The target is an intein from Bacteroidota.

Target sequence: MKLNHILLSLFFILFTSITHAQNIKIKKDVVYVDSKECLTIGGDANNVSFYDLNDNEIIFLKYIHDSKYGSLYTKITFLDSKLSFTSKSYIFTKKLLIKKLIQDKTLKNCQLIPEKVERFVLKYDENVEQDNINVNITIDRN

Starting binder sequence: DKLIIKIIIIMLIMLLQIEIIQTKQHLKDDQDGLEKEKNKKDPNKNAQEIYEVAIKSAKEDIAKTKAEKSEAEKELKALN

Structure prediction before any mutation:
Amino acid sequence: MKLNHILLSLFFILFTSITHAQNIKIKKDVVYVDSKECLTIGGDANNVSFYDLNDNEIIFLKYIHDSKYGSLYTKITFLDSKLSFTSKSYIFTKKLLIKKLIQDKTLKNCQLIPEKVERFVLKYDENVEQDNINVNITIDRN
Amino acid sequence: DKLIIKIIIIMLIMLLQIEIIQTKQHLKDDQDGLEKEKNKKDPNKNAQEIYEVAIKSAKEDIAKTKAEKSEAEKELKALN
Repeated sequence: MKLNHILLSLFFILFTSITHAQNIKIKKDVVYVDSKECLTIGGDANNVSFYDLNDNEIIFLKYIHDSKYGSLYTKITFLDSKLSFTSKSYIFTKKLLIKKLIQDKTLKNCQLIPEKVERFVLKYDENVEQDNINVNITIDRN
Repeated sequence: DKLIIKIIIIMLIMLLQIEIIQTKQHLKDDQDGLEKEKNKKDPNKNAQEIYEVAIKSAKEDIAKTKAEKSEAEKELKALN
């Protein structure tokens, strides 16, 4: 009886996670979440700035090509928190980054949640800019 | 006991399937992004490379996760 309730609860939790995905579209450098303007995008192909609707830069997404750390990796900076992370095993495109931030409840009502930003950084940071490839392997296993 | 182990493996299989679904969605988004960039009047080579590497990485992740799911399914069958 207890095990059946635990299993049902886990199925419900998993099901609700899938069904709560918000619709994200990027059109002409505007990020829409559920058809409502949420952020704007500036910069260039390799240096992407995300702005809130008051024109404050809140996220900077940098693509770093042909470095000593590999052919491509991403560096993402949360400007108000002054936290950044790097990722190589998973390339954060503009849309994927916003999806992950919303999924992890780090971006909520089009605002970054400071304590969630710290958790997001810890979850996805691969320390790509260290000269130790074993760190990346450890992160990938988790 | 045997039932508890089966439940844990079933939960793992479901989590792996959810990960496959989510990764397939972002693969589709990146494929659409690449197609849009290629159809611009002045396509950006760096933007295309970003999408191409992201597509390759997502396909590799899907294949790895599918292999893990398949191994877990074999383990579940062995307990029956």

All structures and binding outcomes here come from prediction, not measurement.

The first round put tyrosine in place of Gln25 and glutamine in place of Asp30, both on the binder's first helix. Predicted binding strength seemed lower than for the starting design. Neither design was placed reliably on the target, so contacts could not explain the drop.

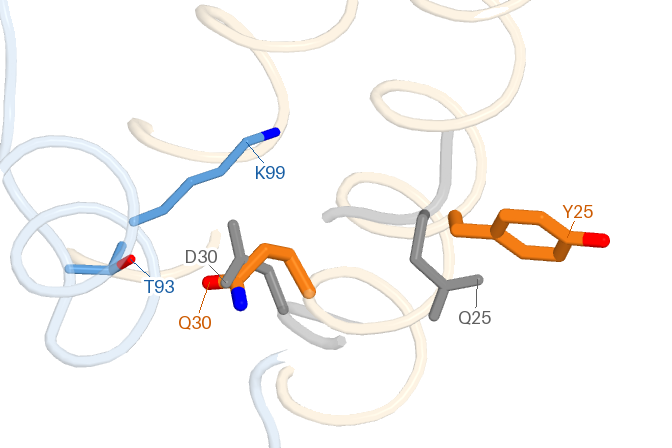
Tyrosine for Gln25 and glutamine for Asp30, with old side chains gray, new ones orange, and target Thr93 and Lys99 blue. In every panel, a dashed line is a polar contact in that particular model; the discussion ignores those that don't recur across predictions.

Next came phenylalanine in place of both Met14, on the first helix, and Ile50, on the second. Computed binding trailed that of the start. There was still no trustworthy pose, and the two effects could not be separated.

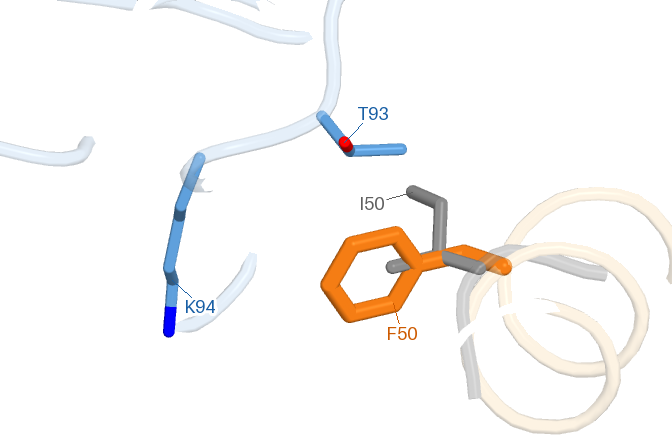
Phenylalanine for Ile50, with target Thr93 and Lys94 and the old binder laid onto the new pose.

Valine in place of the binder's Ile18 was flagged as probably indistinguishable from the start in predicted affinity. Trimming one carbon from this first-helix side chain left the binding mode unresolved.

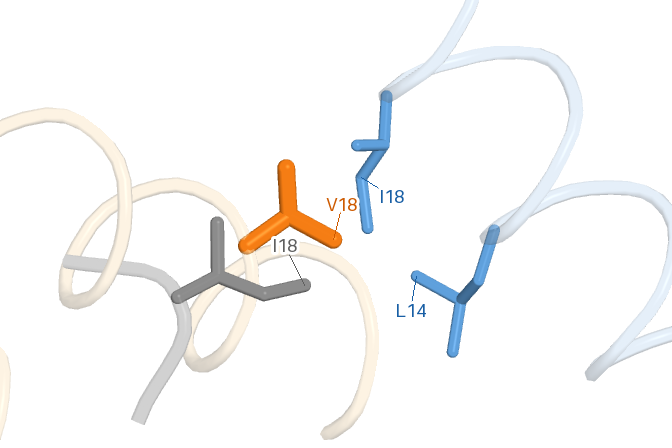
Valine for Ile18, with target Leu14 and Ile18.

Lysine in place of Asp61, on the second helix, was predicted to make the binder far more potent. A defined complex emerged, with Lys61 against target Tyr90. Lysine's methylenes plausibly suited the aromatic ring better than a short, strongly hydrated carboxylate did. This variant became the current lead.

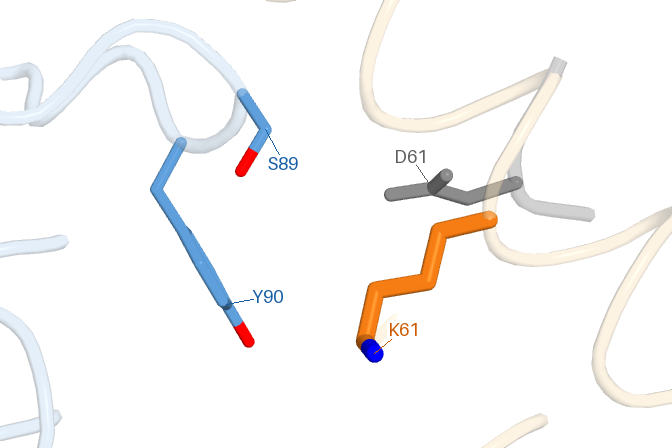
Lysine for Asp61, with target Ser89 and Tyr90.

With tyrosine in place of Ile50, the binder ranked far below the current lead in the predictions. The isoleucine had nestled against target Tyr63, His65 and Leu72, whereas the variant had no dependable pose. A bulky phenol was probably more than that patch could accommodate.

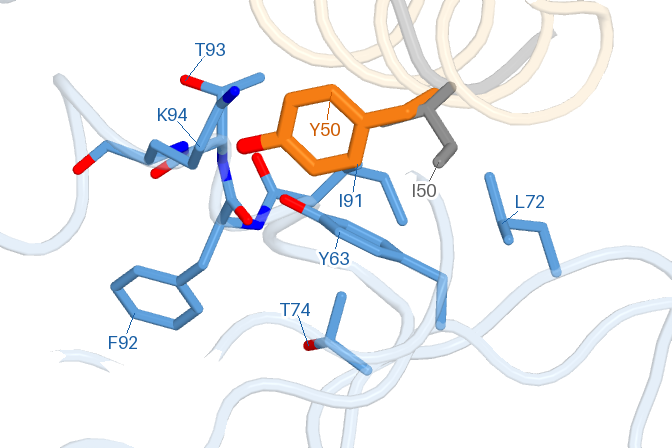
Tyrosine for Ile50, laid onto the earlier pose, with target Tyr63, Leu72 and Ile91.

The sixth round put alanine in place of Asn46 and glutamine in place of Ser57, both on the binder's second helix. Predicted binding strength seemed higher than for the current lead, and both were carried forward. Ala46 only grazed target Asn46 and His65, where the asparagine had packed. Ser57 had hydrogen-bonded to the backbone of target Ser89; the longer glutamine bonded to the backbone of Lys88, Ser89 and Ile91 and lay against the latter two. Its amide, both donor and acceptor, suits exposed backbone, although this round alone could not apportion credit.

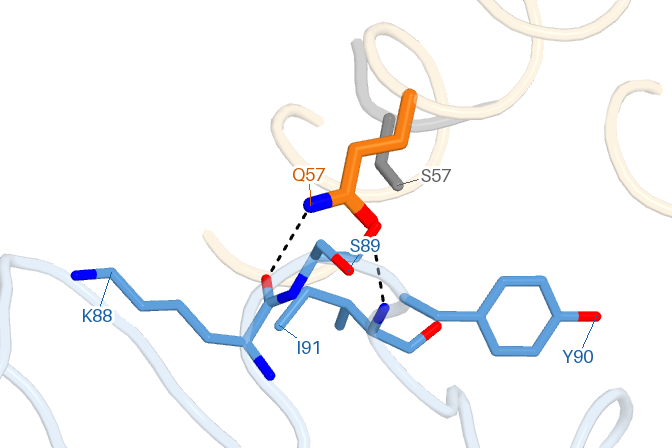
Glutamine for Ser57, with target Lys88, Ser89, Tyr90 and Ile91.

Arginine in place of Ile21, together with serine in place of Ile50, was flagged by the prediction as probably far looser than the current lead. Ile21, on the first helix, had no persistent partner, while Ile50 had covered the target's Tyr63 patch. Losing that nonpolar cover seemed the likelier cause, but the variant gave no reliable pose to check.

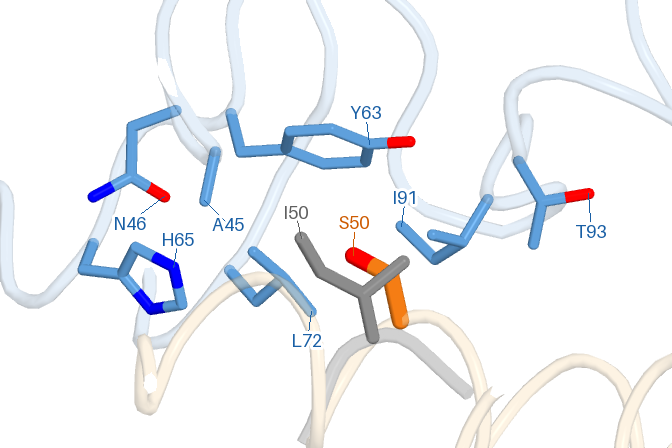
Serine for Ile50, with target Tyr63, His65 and Leu72.

Alanine in place of Gln57 was predicted to leave the binder less potent than the current lead. The methyl group merely brushed target Ser89 and Ile91, and the backbone hydrogen bonds vanished, as did the bond from binder Glu49 to target His65. This single substitution supported a contribution from the glutamine itself.

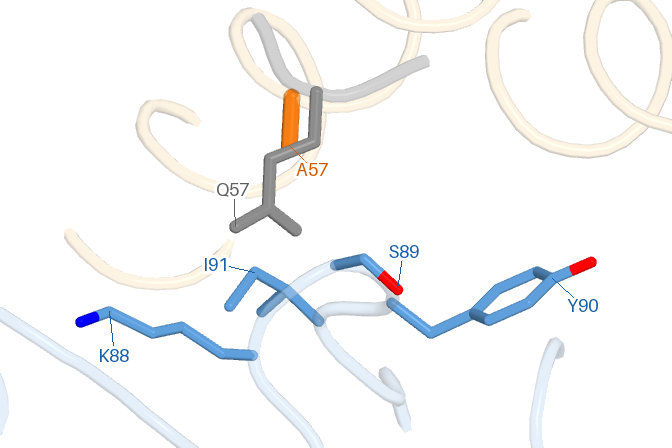
Alanine for Gln57, with target Lys88, Ser89, Tyr90 and Ile91.

With leucine in place of Ile21, the binder ranked alongside the current lead in computed affinity. Neither isomer engaged the target consistently, which presumably explained the indifference, and isoleucine stayed.

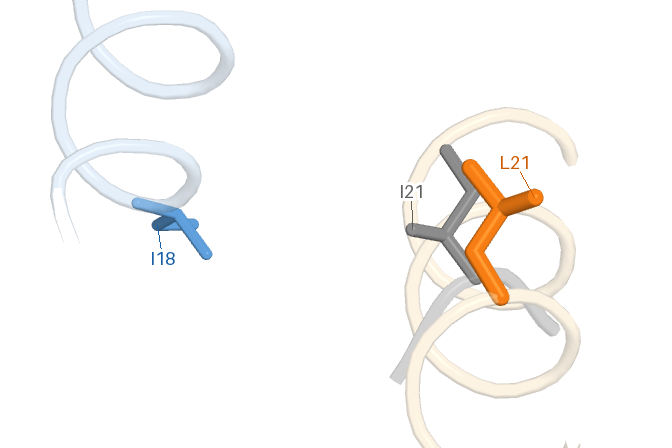
Leucine for Ile21, with target Ile18.

For isoleucine in place of Ala46, predicted binding strength seemed level with the current lead. Glancing contacts with target Asn46 and His65 gave way to packing against target Ala45, but binder Glu49 lost its hydrogen bond to His65. The changes may have cancelled, and the substitution was not kept.

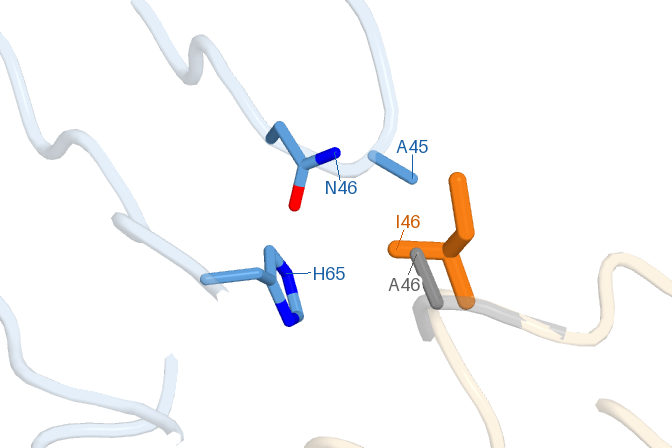
Isoleucine for Ala46, with target Ala45, Asn46 and His65.

The next round combined glutamate in place of Asp29 with valine in place of Ile50. Modelled binding trailed that of the current lead. On the first helix, Glu29 preserved the aspartate's salt bridges to target Lys95 and Lys99. Val50 still met target Tyr63 and Leu72 but no longer reached His65. Thinner packing there was a plausible cost, though the longer acid could also have contributed.

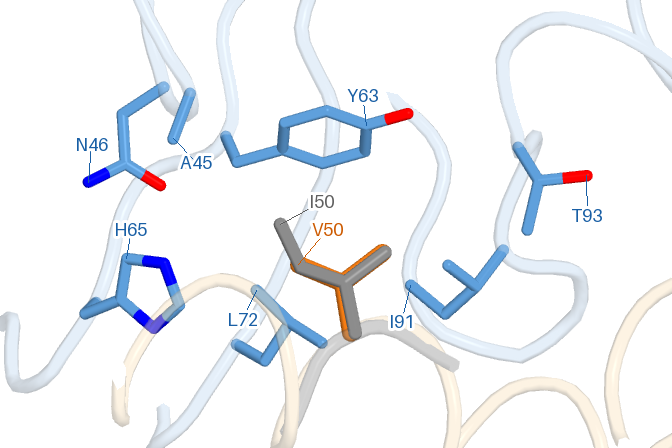
Valine for Ile50, with target Tyr63, His65 and Leu72.

Phenylalanine in place of Met11, with isoleucine in place of Ala47, was flagged as probably indistinguishable from the current lead in predicted binding. On the first helix, the ring traded methionine's contact with target Leu10 for target Phe11 and Leu14. On the second, Ile47 settled against target Ala45, which alanine had only skimmed. Several other first-helix contacts were lost, so the extra bulk apparently just redistributed the packing. Neither substitution was retained.

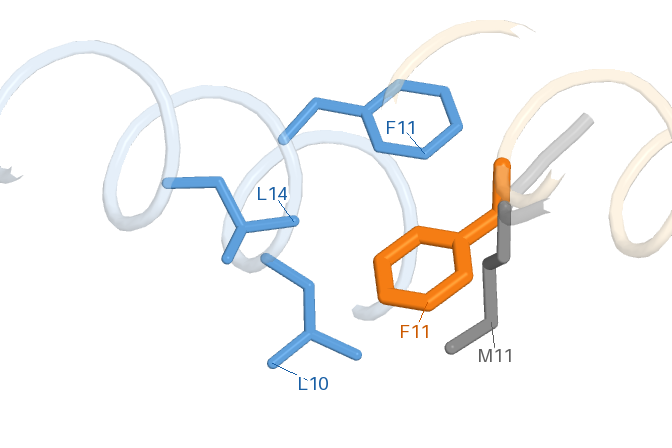
Phenylalanine for Met11, with target Leu10, Phe11 and Leu14.

Isoleucine in place of Met14 and leucine in place of Ile50 were predicted to render the binder far less potent than the current lead. Met14 had lain across target Leu10, Phe11 and Leu14, and Ile50 on the Tyr63 patch; the variant could not be placed with confidence. Both substitutions preserved hydrophobicity, suggesting that shape mattered at one or both sites.

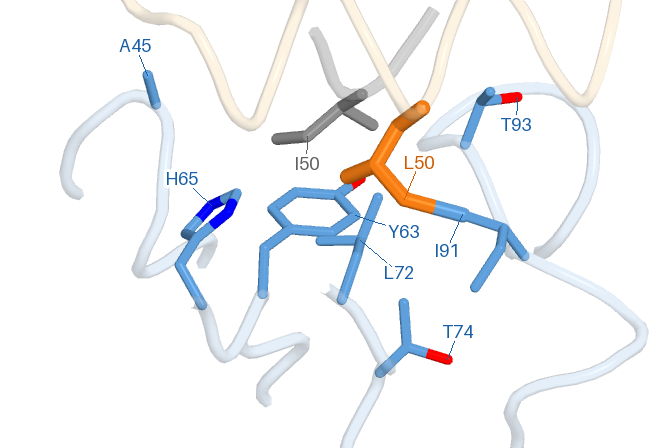
Leucine for Ile50, with target Tyr63, His65 and Leu72.

With aspartate in place of His26, on the first helix, the binder ranked far below the current lead in predicted affinity. The histidine had rested on target Leu96. Aspartate instead formed salt bridges with target Lys95 and Lys99, and the binder shifted. The new ion pairs probably could not repay the lost ring packing and the cost of desolvating a carboxylate.

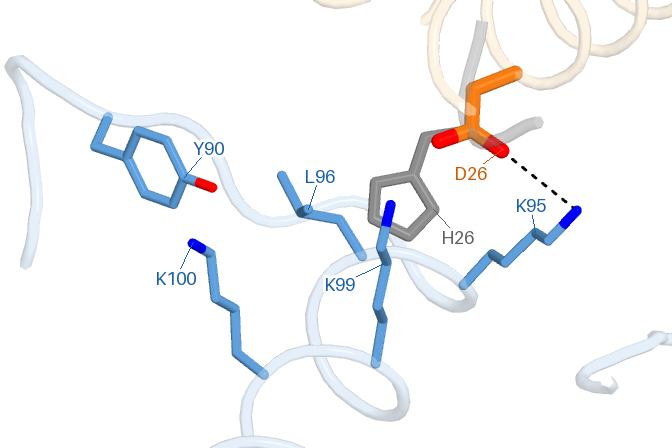
Aspartate for His26, with target Lys95, Leu96 and Lys99.

For serine in place of Asp30, predicted binding strength seemed far higher than for the current lead. Aspartate had hydrogen-bonded to and pressed against target Thr93, which serine scarcely touched. However, binder His26 now reached Thr93, Val53 met target Ile91, and Gln57 met target Tyr90, while a few contacts lapsed, including Ile50 with target His65. A small, neutral residue may have let its neighbours seat better. This variant became the current lead.

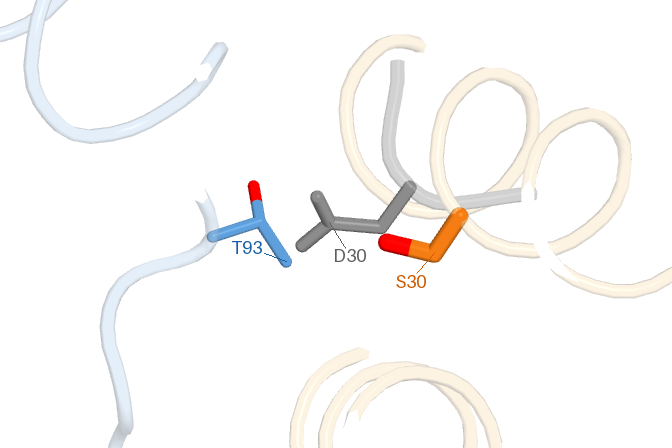
Serine for Asp30, with target Thr93.

Valine in place of Lys61 gave computed binding that resembled that of the current lead. Valine kept the contact with target Tyr90 and removed a positive charge near target Lys100. The earlier gain at this position therefore probably reflected nonpolar contact or removal of the aspartate more than any need for a cation. Lysine stayed.

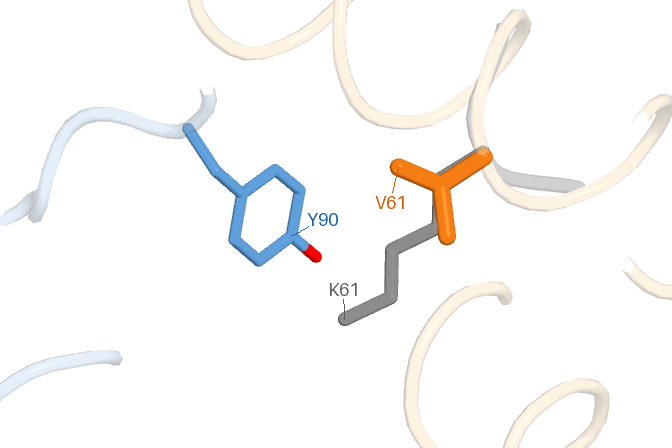
Valine for Lys61, with target Tyr90.

Methionine in place of Ala54, on the second helix, was flagged by the prediction as probably far looser than the current lead. The alanine methyl had sat directly against target Ile91, and with methionine no convincing pose remained. There was probably no room for a long side chain.

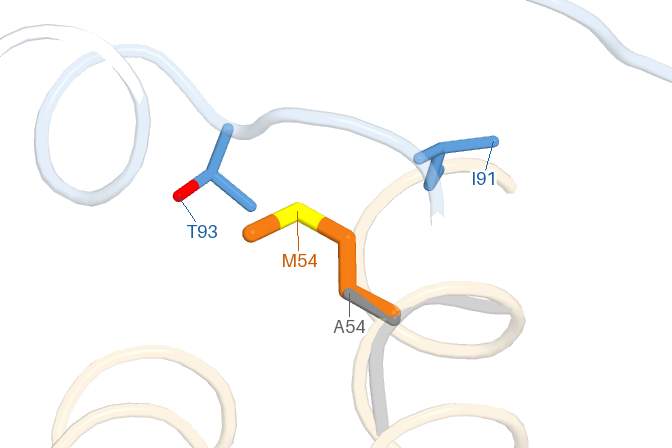
Methionine for Ala54, laid onto the earlier pose, with target Ile91 and Thr93.

Phenylalanine in place of Leu15 and arginine in place of Ile50 were predicted to make the binder far less potent than the current lead. Phe15, on the first helix, lost leucine's contact with target Leu14. Arg50 kept target Tyr63, reached Leu72, and hydrogen-bonded to target Asn46 and the Ala45 backbone. Yet the binder moved, separating its Glu49 from target His65 and its Val53 from target Ile91. Either substitution could have caused that disruption.

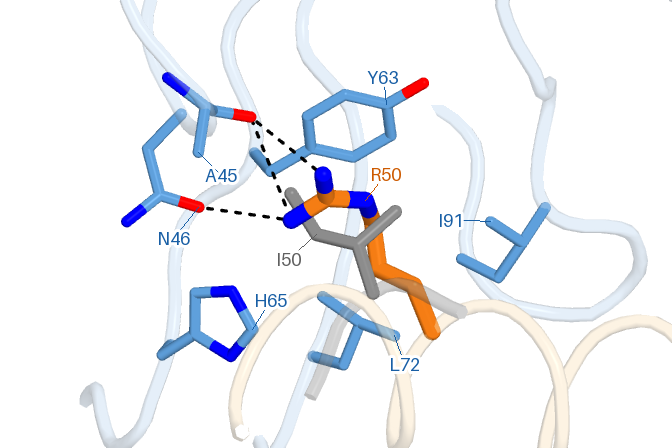
Arginine for Ile50, with target Ala45, Asn46, Tyr63 and Leu72.

With leucine in place of Ile7, early in the first helix, the binder ranked alongside the current lead in predicted affinity. Both side chains leaned on target Leu7, suggesting a contact tolerant of either branching pattern. Isoleucine was retained.

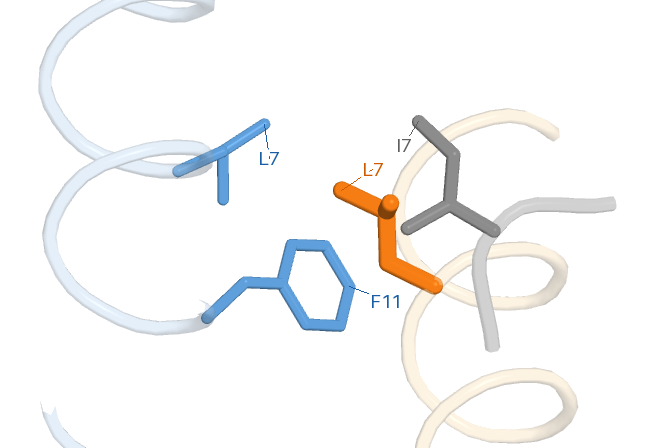
Leucine for Ile7, with target Leu7 and Phe11.

The best design overall came from the fifteenth round. It carried Ser30, Ala46, Gln57 and Lys61 and was predicted to bind far better than the start.

Final binder sequence: DKLIIKIIIIMLIMLLQIEIIQTKQHLKDSQDGLEKEKNKKDPNKAAQEIYEVAIKQAKEKIAKTKAEKSEAEKELKALN

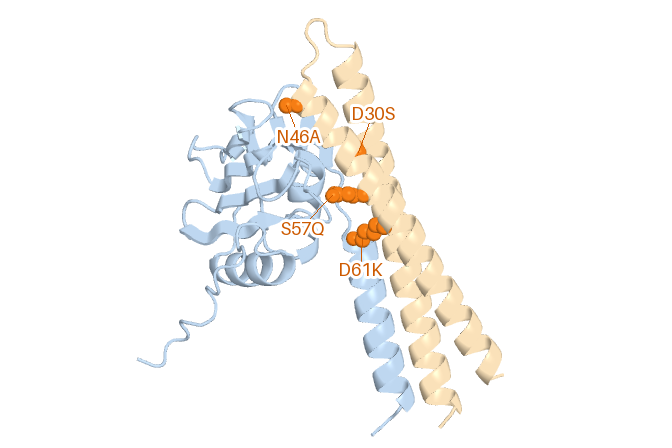
The final complex, with the target pale blue, the binder pale orange, and side chains that differ from the start as orange spheres.

On the binder's second helix, the predictions favored isoleucine at 50 against target Tyr63, compact Val53 and Ala54 against target Ile91, and glutamine at 57 bonding to the backbone of the target's Lys88 to Ile91 loop. Position 61 did well with either lysine or valine against target Tyr90. In the final model, Glu49 also bonded to target His65, and Tyr51 lay against target Thr93.

On the first helix, they favored histidine at 26 against target Tyr90, Thr93 and Leu96, with small, neutral serine at 30. Asp29 paired with target Lys95 and Lys99, while nonpolar residues at 7, 11, 14, 15 and 18 lined the target's N-terminal helix. The predictions argued against aspartate at 26, 30 or 61, bulk at 54, and replacing Ile50, although only tyrosine was tested there alone. Extra salt bridges or hydrogen bonds did not rescue variants whose pose had shifted.